Mutating a minibinder against competence protein ComFB

The target is ComFB from Bacillota, possibly just one domain of it: MLMNYMEEIVSRYLDKILKDPEYASICKCNFCKDDIKAMALNNLNPFYITTKRGEVYAEYSSYEIQHQAEIIKEVIKAAEFVSLHPNH

The starting binder has 70 residues: MSMFKIMVKGAEILAKYDKELAQLYSQVTMERIAKGKRDPAKMEKATNEIIKYAKNGEKEKAKKILKKLQ

Computed backbone of the complex, before any changes:
Amino acid sequence: MLMNYMEEIVSRYLDKILKDPEYASICKCNFCKDDIKAMALNNLNPFYITTKRGEVYAEYSSYEIQHQAEIIKEVIKAAEFVSLHPNH
Amino acid sequence: MSMFKIMVKGAEILAKYDKELAQLYSQVTMERIAKGKRDPAKMEKATNEIIKYAKNGEKEKAKKILKKLQ
């Protein structure tokens, strides 16, 4: 199955950020979470993989480590934007 | 300032001098967040010191600070 691994990374970082007390005011509903993820993903390069290659775990982890700060930056920007402009 | 924002800013600056230091810095900072060691003032001071050593080419001194933070 073709998938964008960046979706998994963004989802995990968003969950960690939303647990941080400094971000406690950000809405945690699924609609807001999806808006945040969508905005962050649209500002990041996708990393498309297949399930046949999923066992090459070290390569995916290395990619994530190399881009960790960039990814977190975009997730934070998206979270702050959605918090100021909620659609619910 | 949140620990996440400190990490993003510090990693971006460090990457200009040494990508390995930037990666290690991000990893160490995320480990501290996961352990609940959320002291932004301490982390910001350490970040500035790490950046100073990186700018001067003193990579091993920067790594020593990072190892103490782990």

The site combines a helical surface of the target, where I17, A69, I72 and I76 lie among polar residues such as K16, Q68, K73 and E80, with a loop carrying D20, E22 and Y23. The binder meets it with F4, K5, M7, V8 and E12 on helix 1, Q23 and M30 on helix 2, and loop residues S2 and R38. No binder here has been made or tested, so all structures and binding effects are predictions.

The first variant changes binder helix 1 with F to Y at position 4 and E to D at position 12. It is predicted to perform on par with the starting design, which remains the running best. Y4 keeps target I17, D20 and I72 while trading K16 for Y23 and I76. The shorter D12 loses the salt bridge to target K73. The pair is tolerated, though one mutation could be offsetting the other.

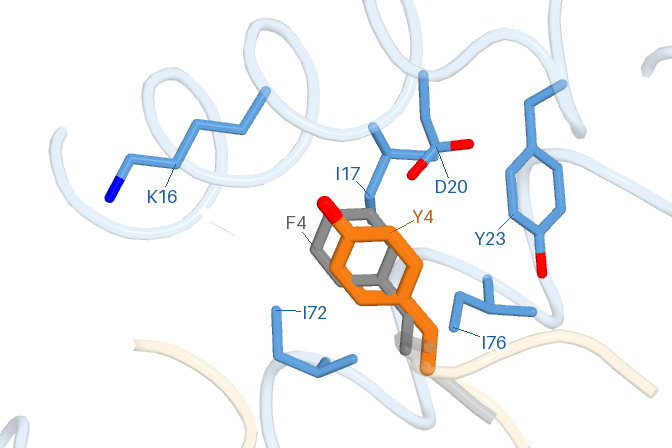
F to Y at position 4, old side chain gray and new orange, with target K16, I17, D20, Y23, I72 and I76 in blue. The close-ups each come from a single predicted structure, whose polar contacts are dashed; the description keeps to bonds found in a majority of the models.

Predicted affinity following R to K at position 38 is about unchanged. In this binder loop, arginine forms a salt bridge with target D20 and rests against P21, whereas lysine finds no lasting partner. Those arginine contacts appear dispensable.

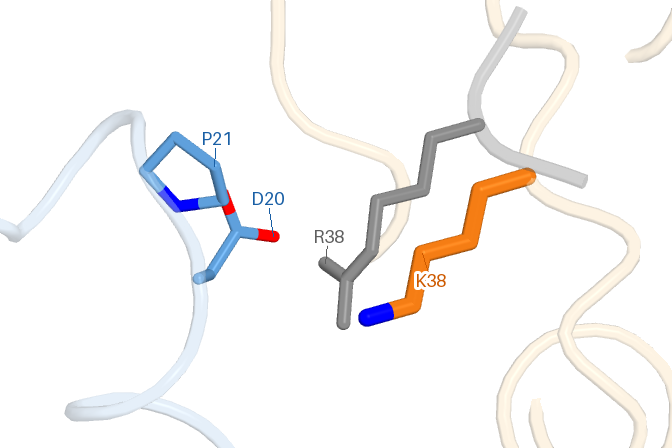
R to K at position 38, with target D20 and P21.

With A to L at position 11, modelled recognition of the target stays much the same. Alanine on helix 1 only grazes target A69, and leucine reaches both Q68 and A69. Binder M7, Q23 and M30 each lose a contact while others form, so the added bulk may simply redistribute the packing.

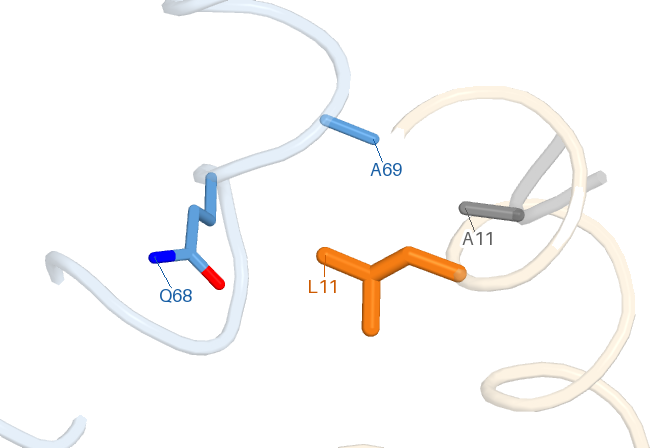
A to L at position 11, with target Q68 and A69.

The variant with K to Y at position 5 is predicted to perform worse than the running best. Lysine suits this helix 1 position, laying its hydrocarbon stem against target I76 and pairing its charge with E80. Tyrosine cannot make that salt bridge, and its own placement is uncertain.

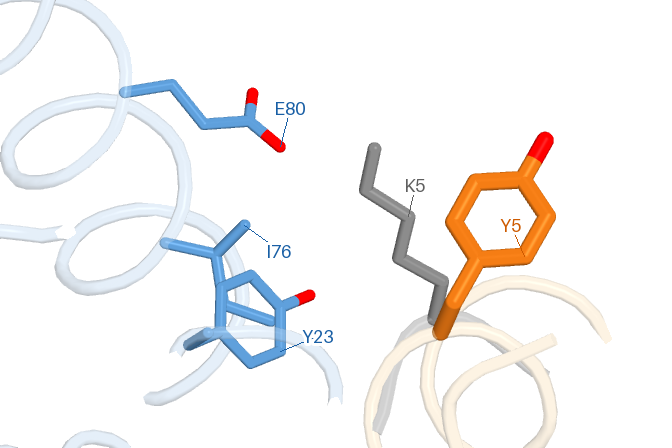
K to Y at position 5, with target Y23, I76 and E80.

Computed affinity after R to S at position 38 turns out about the same. The small serine gives up target D20 and P21, again suggesting that arginine adds little here. The starting design is still the running best.

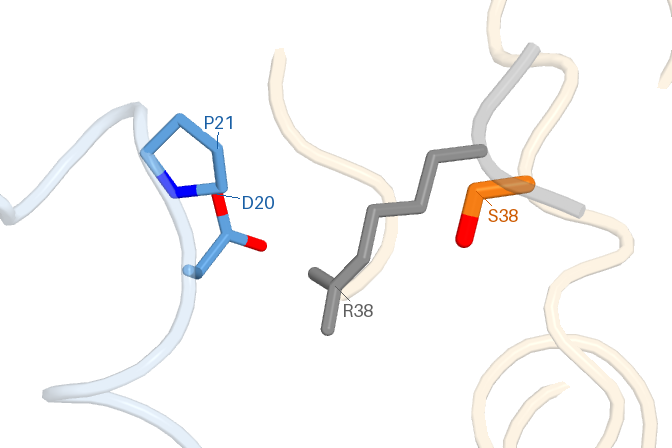
R to S at position 38, with target D20 and P21.

With M to Q at position 1 and R to Y at position 38, both in loops, predicted recognition is better, and this variant becomes the running best. Q1 brushes target E22, where methionine had no stable contact. Y38 lies against target D20 and hydrogen bonds to it, while binder S2 moves its hydrogen bond from target Y23 to D20. Two hydroxyls around one carboxylate are a plausible benefit, but neither mutation can be credited alone.

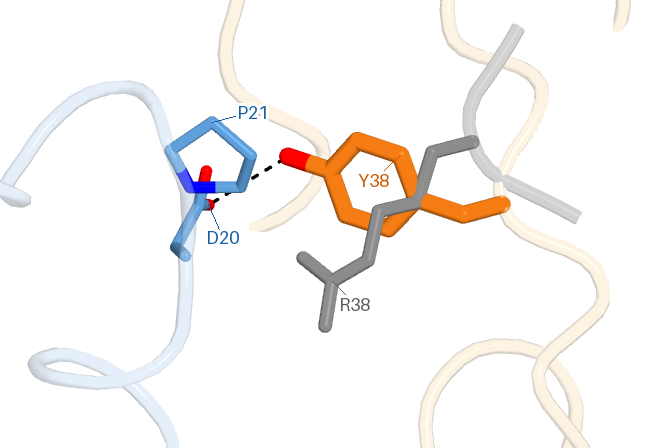
R to Y at position 38, with target D20 and P21.

The variant with A to D at position 34 is predicted to outperform the running best and is carried forward. Alanine on helix 2 has no regular partner, but aspartate forms a salt bridge with target K16, which now also touches binder M30. The gain probably comes from giving that lysine a complementary charge.

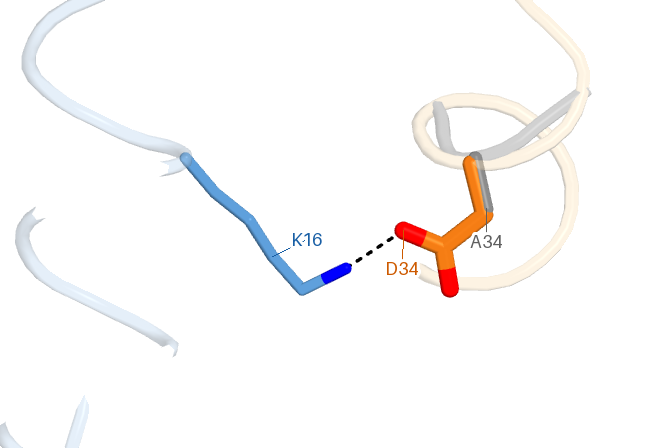
A to D at position 34, with target K16.

Predicted affinity following F to R at position 4 is far lower. Phenylalanine nestles among target K16, I17, D20 and I72. Arginine still touches I17 and I72 and adds a salt bridge to D20, but binder S2 loses its hydrogen bond to that aspartate. A new charge pair apparently cannot make up for removing a ring from a partly hydrophobic site.

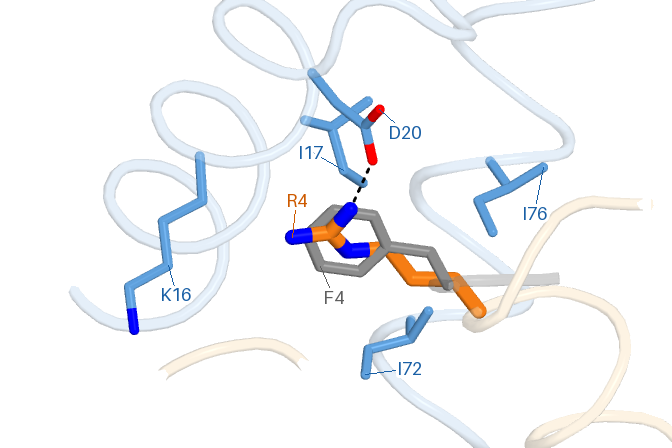
F to R at position 4, with target K16, I17, D20, I72 and I76.

With S to A at position 2, modelled recognition is far poorer. Alanine stays against target E22 but has no hydroxyl to offer D20, and binder Y38 loses its hydrogen bond to D20 as well. Such a cost for one oxygen atom suggests that the serine organizes the polar contacts at this target loop.

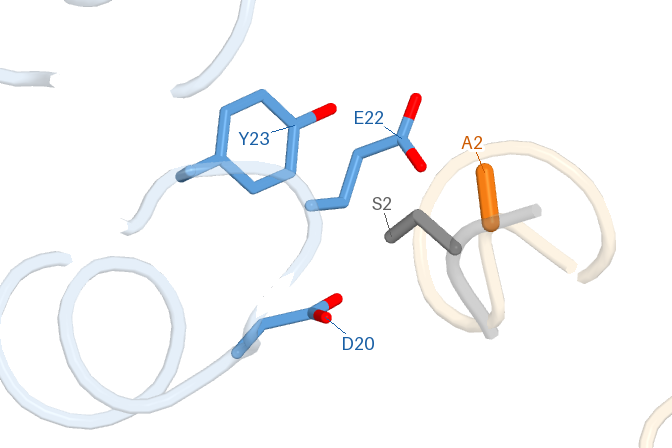
S to A at position 2, with target D20, E22 and Y23.

The variant with F to W at position 4 is predicted to do worse than the running best. Tryptophan keeps the same target neighbours and adds a hydrogen bond to D20, while binder S2 switches from target D20 to Y23. The larger ring may be displacing a more useful interaction.

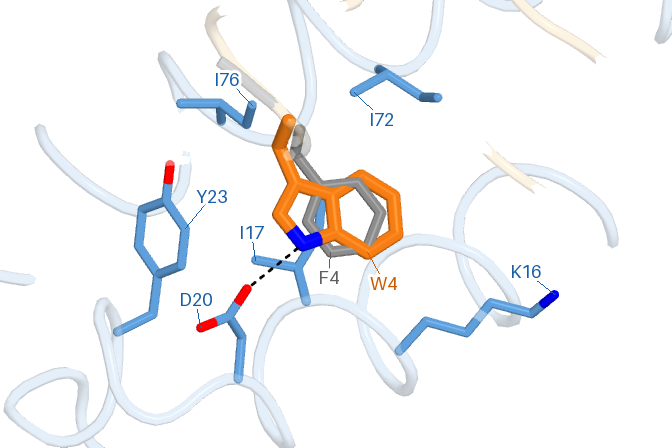
F to W at position 4, with target K16, I17, D20, Y23, I72 and I76.

Computed affinity after F to N at position 4 turns out far lower. Asparagine cannot be placed reliably, so its contacts are unknown. A small polar amide is presumably a poor cover for target I17 and I72.

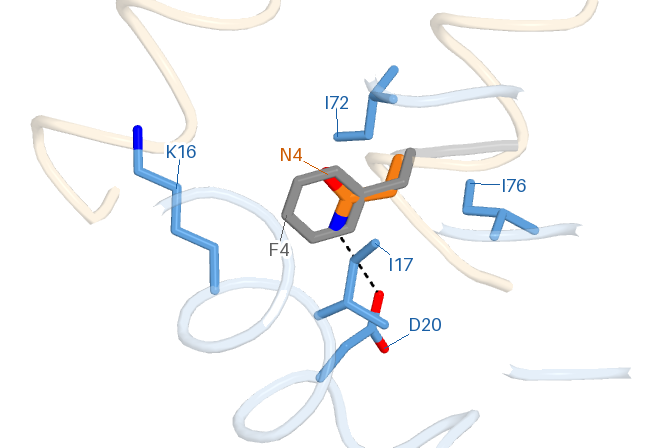
F to N at position 4, with target K16, I17, D20, I72 and I76.

With F to I at position 4, predicted recognition is also far poorer, again without a dependable geometry. Isoleucine is hydrophobic, but short and branched near the backbone. Spanning target I17 and I72 seems to require the reach and flat shape of a ring.

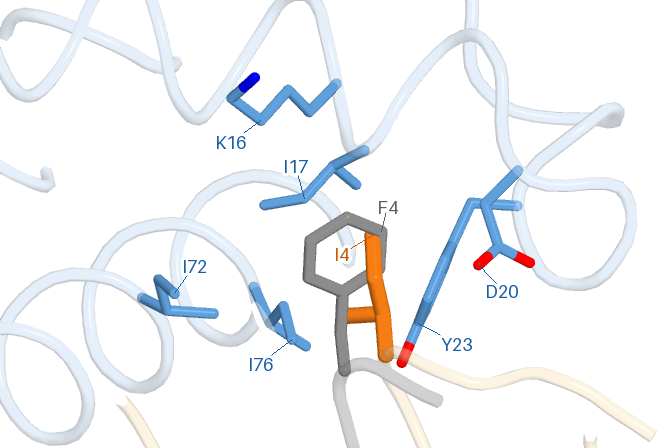
F to I at position 4, with target K16, I17, D20, Y23, I72 and I76.

The variant with M to L at position 7 is predicted to perform better and becomes the running best. By this stage the helix 1 methionine only skims target A69 and I72, whereas leucine sits against both, and binder S26 gains a hydrogen bond to target Q68. The less flexible leucine probably fits this nonpolar patch more snugly.

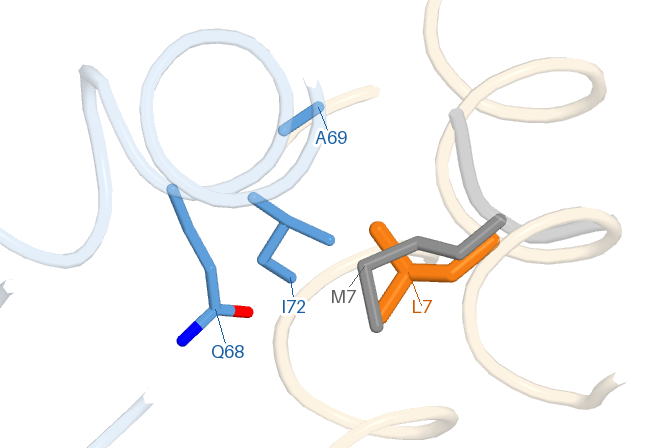
M to L at position 7, with target Q68, A69 and I72.

Modelled affinity following V to L at position 8 is lower. Leucine retains target I72 and K73 and adds A69, but its neighbours on helix 1 give up contacts. Binder K5 loses target I76 and E80, and binder E12 loses its salt bridge to target K73. The extra bulk may push the helix out of position.

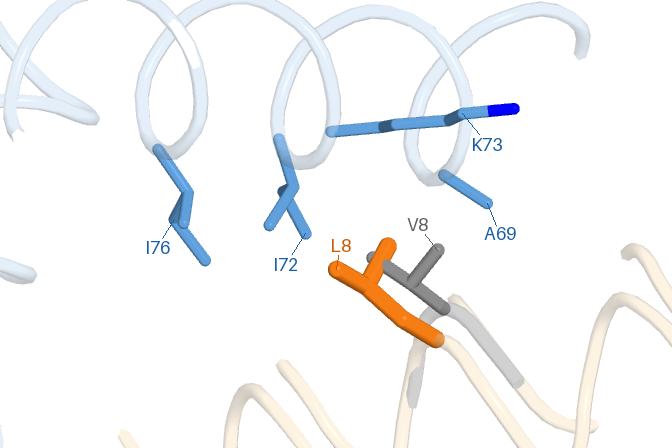
V to L at position 8, with target A69, I72, K73 and I76.

With Q to A at position 23, predicted recognition is essentially intact, and the running best keeps its glutamine. That helix 2 side chain lies against target Q66, while alanine just grazes I65. The Q66 contact seems to contribute little.

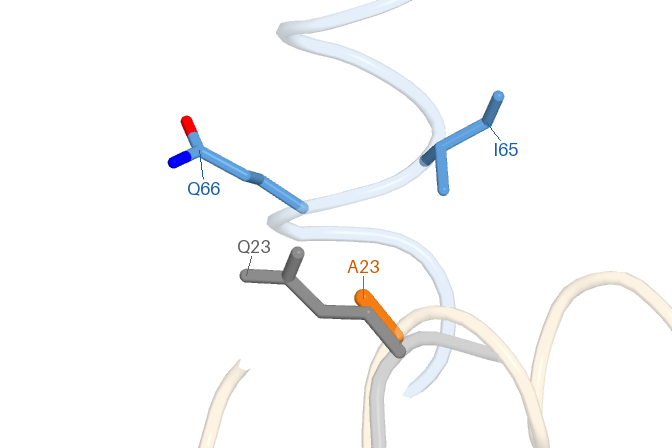
Q to A at position 23, with target I65 and Q66.

The variant with S to E at position 26 is predicted to fall short of the running best. Serine on helix 2 hydrogen bonds to target Q68. Glutamate bonds to the backbone of target A69 instead, and binder M30 comes away from target Q68 and I72. A longer, charged side chain may disrupt the close packing here.

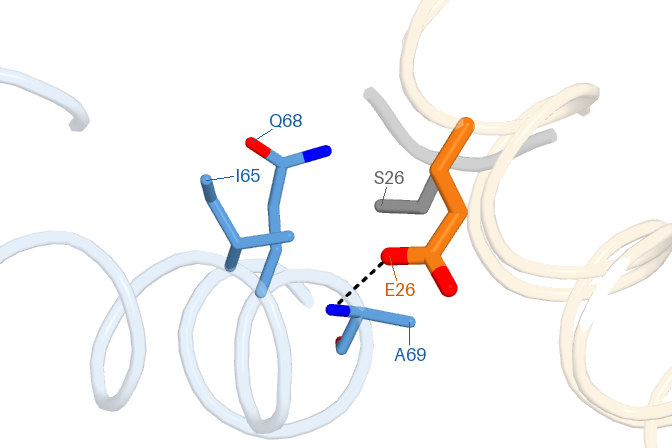
S to E at position 26, with target I65, Q68 and A69.

Computed affinity after K to F at position 5 turns out lower. In the running best, lysine pairs with both target E22 and E80 and leans on I76, whereas phenylalanine makes only glancing contact with target Y23. As with tyrosine, the likely problem is losing a positive charge beside acidic residues.

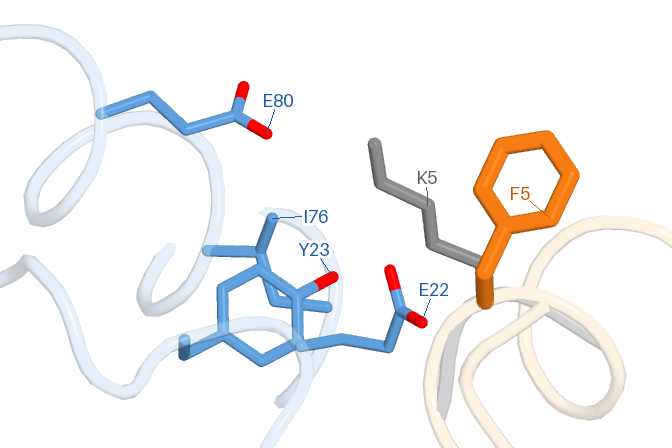
K to F at position 5, with target E22, Y23, I76 and E80.

With Q to E at position 1 and Y to W at position 38, predicted recognition is poorer. The backbone of Q1 hydrogen bonds to target E22, but E1 hardly meets that residue and brings a like charge near it. W38 spreads over target K19, D20 and P21 without tyrosine's hydrogen bond to D20. Either mutation, or both, could be responsible.

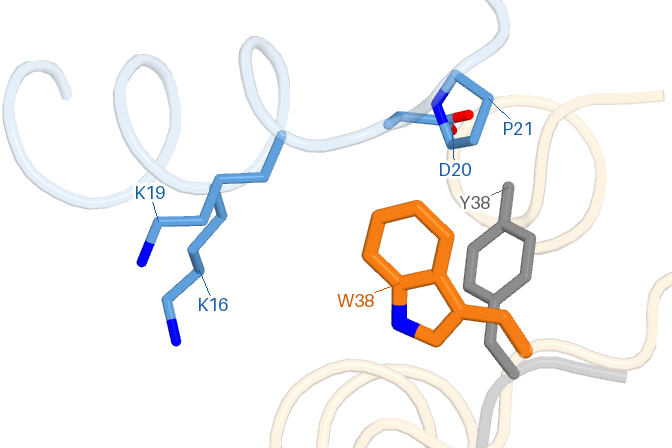
Y to W at position 38, with target K16, K19, D20 and P21.

The variant with V to T at position 8 is predicted to perform worse than the running best. Both side chains touch target I72 and K73, so the contacts do not explain the drop. Threonine replaces a methyl with a hydroxyl, which may be costly to bury there.

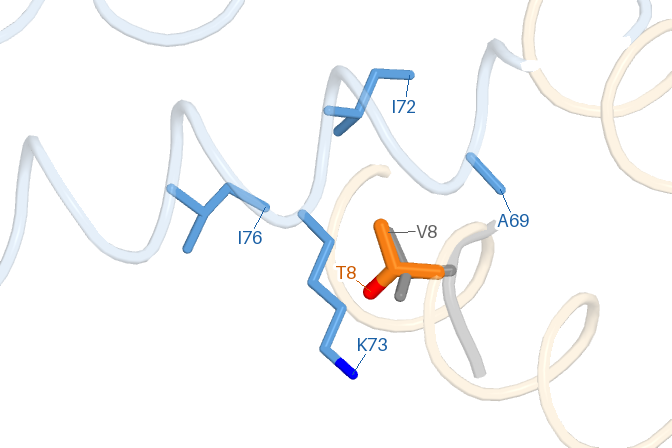
V to T at position 8, with target A69, I72, K73 and I76.

The best design overall carries M to Q at position 1, M to L at position 7, A to D at position 34 and R to Y at position 38. It is predicted to do far better than the start, with a confidently modelled interface.

Its sequence is: QSMFKILVKGAEILAKYDKELAQLYSQVTMERIDKGKYDPAKMEKATNEIIKYAKNGEKEKAKKILKKLQ

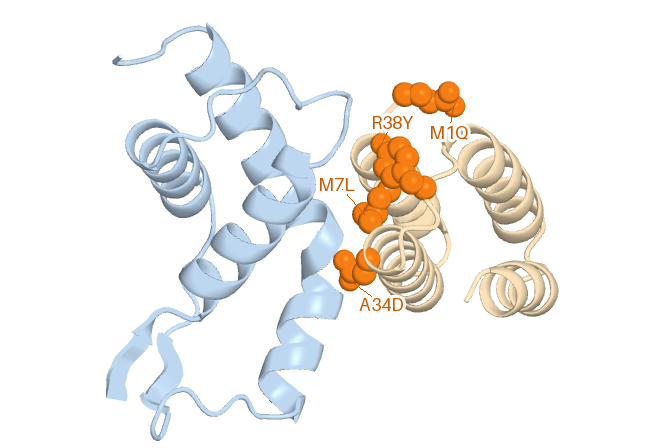
The final complex, target pale blue and binder pale orange, with side chains that differ from the start as orange spheres.

The predictions favor a closely fitted hydrophobic group around target I72, made of binder F4, L7 and V8, with M30 alongside in the model. Position 4 prefers a single aromatic ring. Tyrosine is tolerated in a double mutant, tryptophan is worse, and arginine, asparagine and isoleucine are far worse. Position 7 favors leucine over methionine, and position 8 favors valine over larger leucine or polar threonine.

Around that core, the predictions favor matched polar partners: binder S2 for target D20, binder K5 for target E22 and E80, binder D34 for target K16, and the small binder S26 for target Q68. Binder Q1 and Y38 are favored as a pair, while position 23 tolerates alanine. They argue against removing the hydroxyl at position 2, putting an aromatic at position 5, or adding bulk that gains one contact at the expense of its neighbours' hydrogen bonds and salt bridges.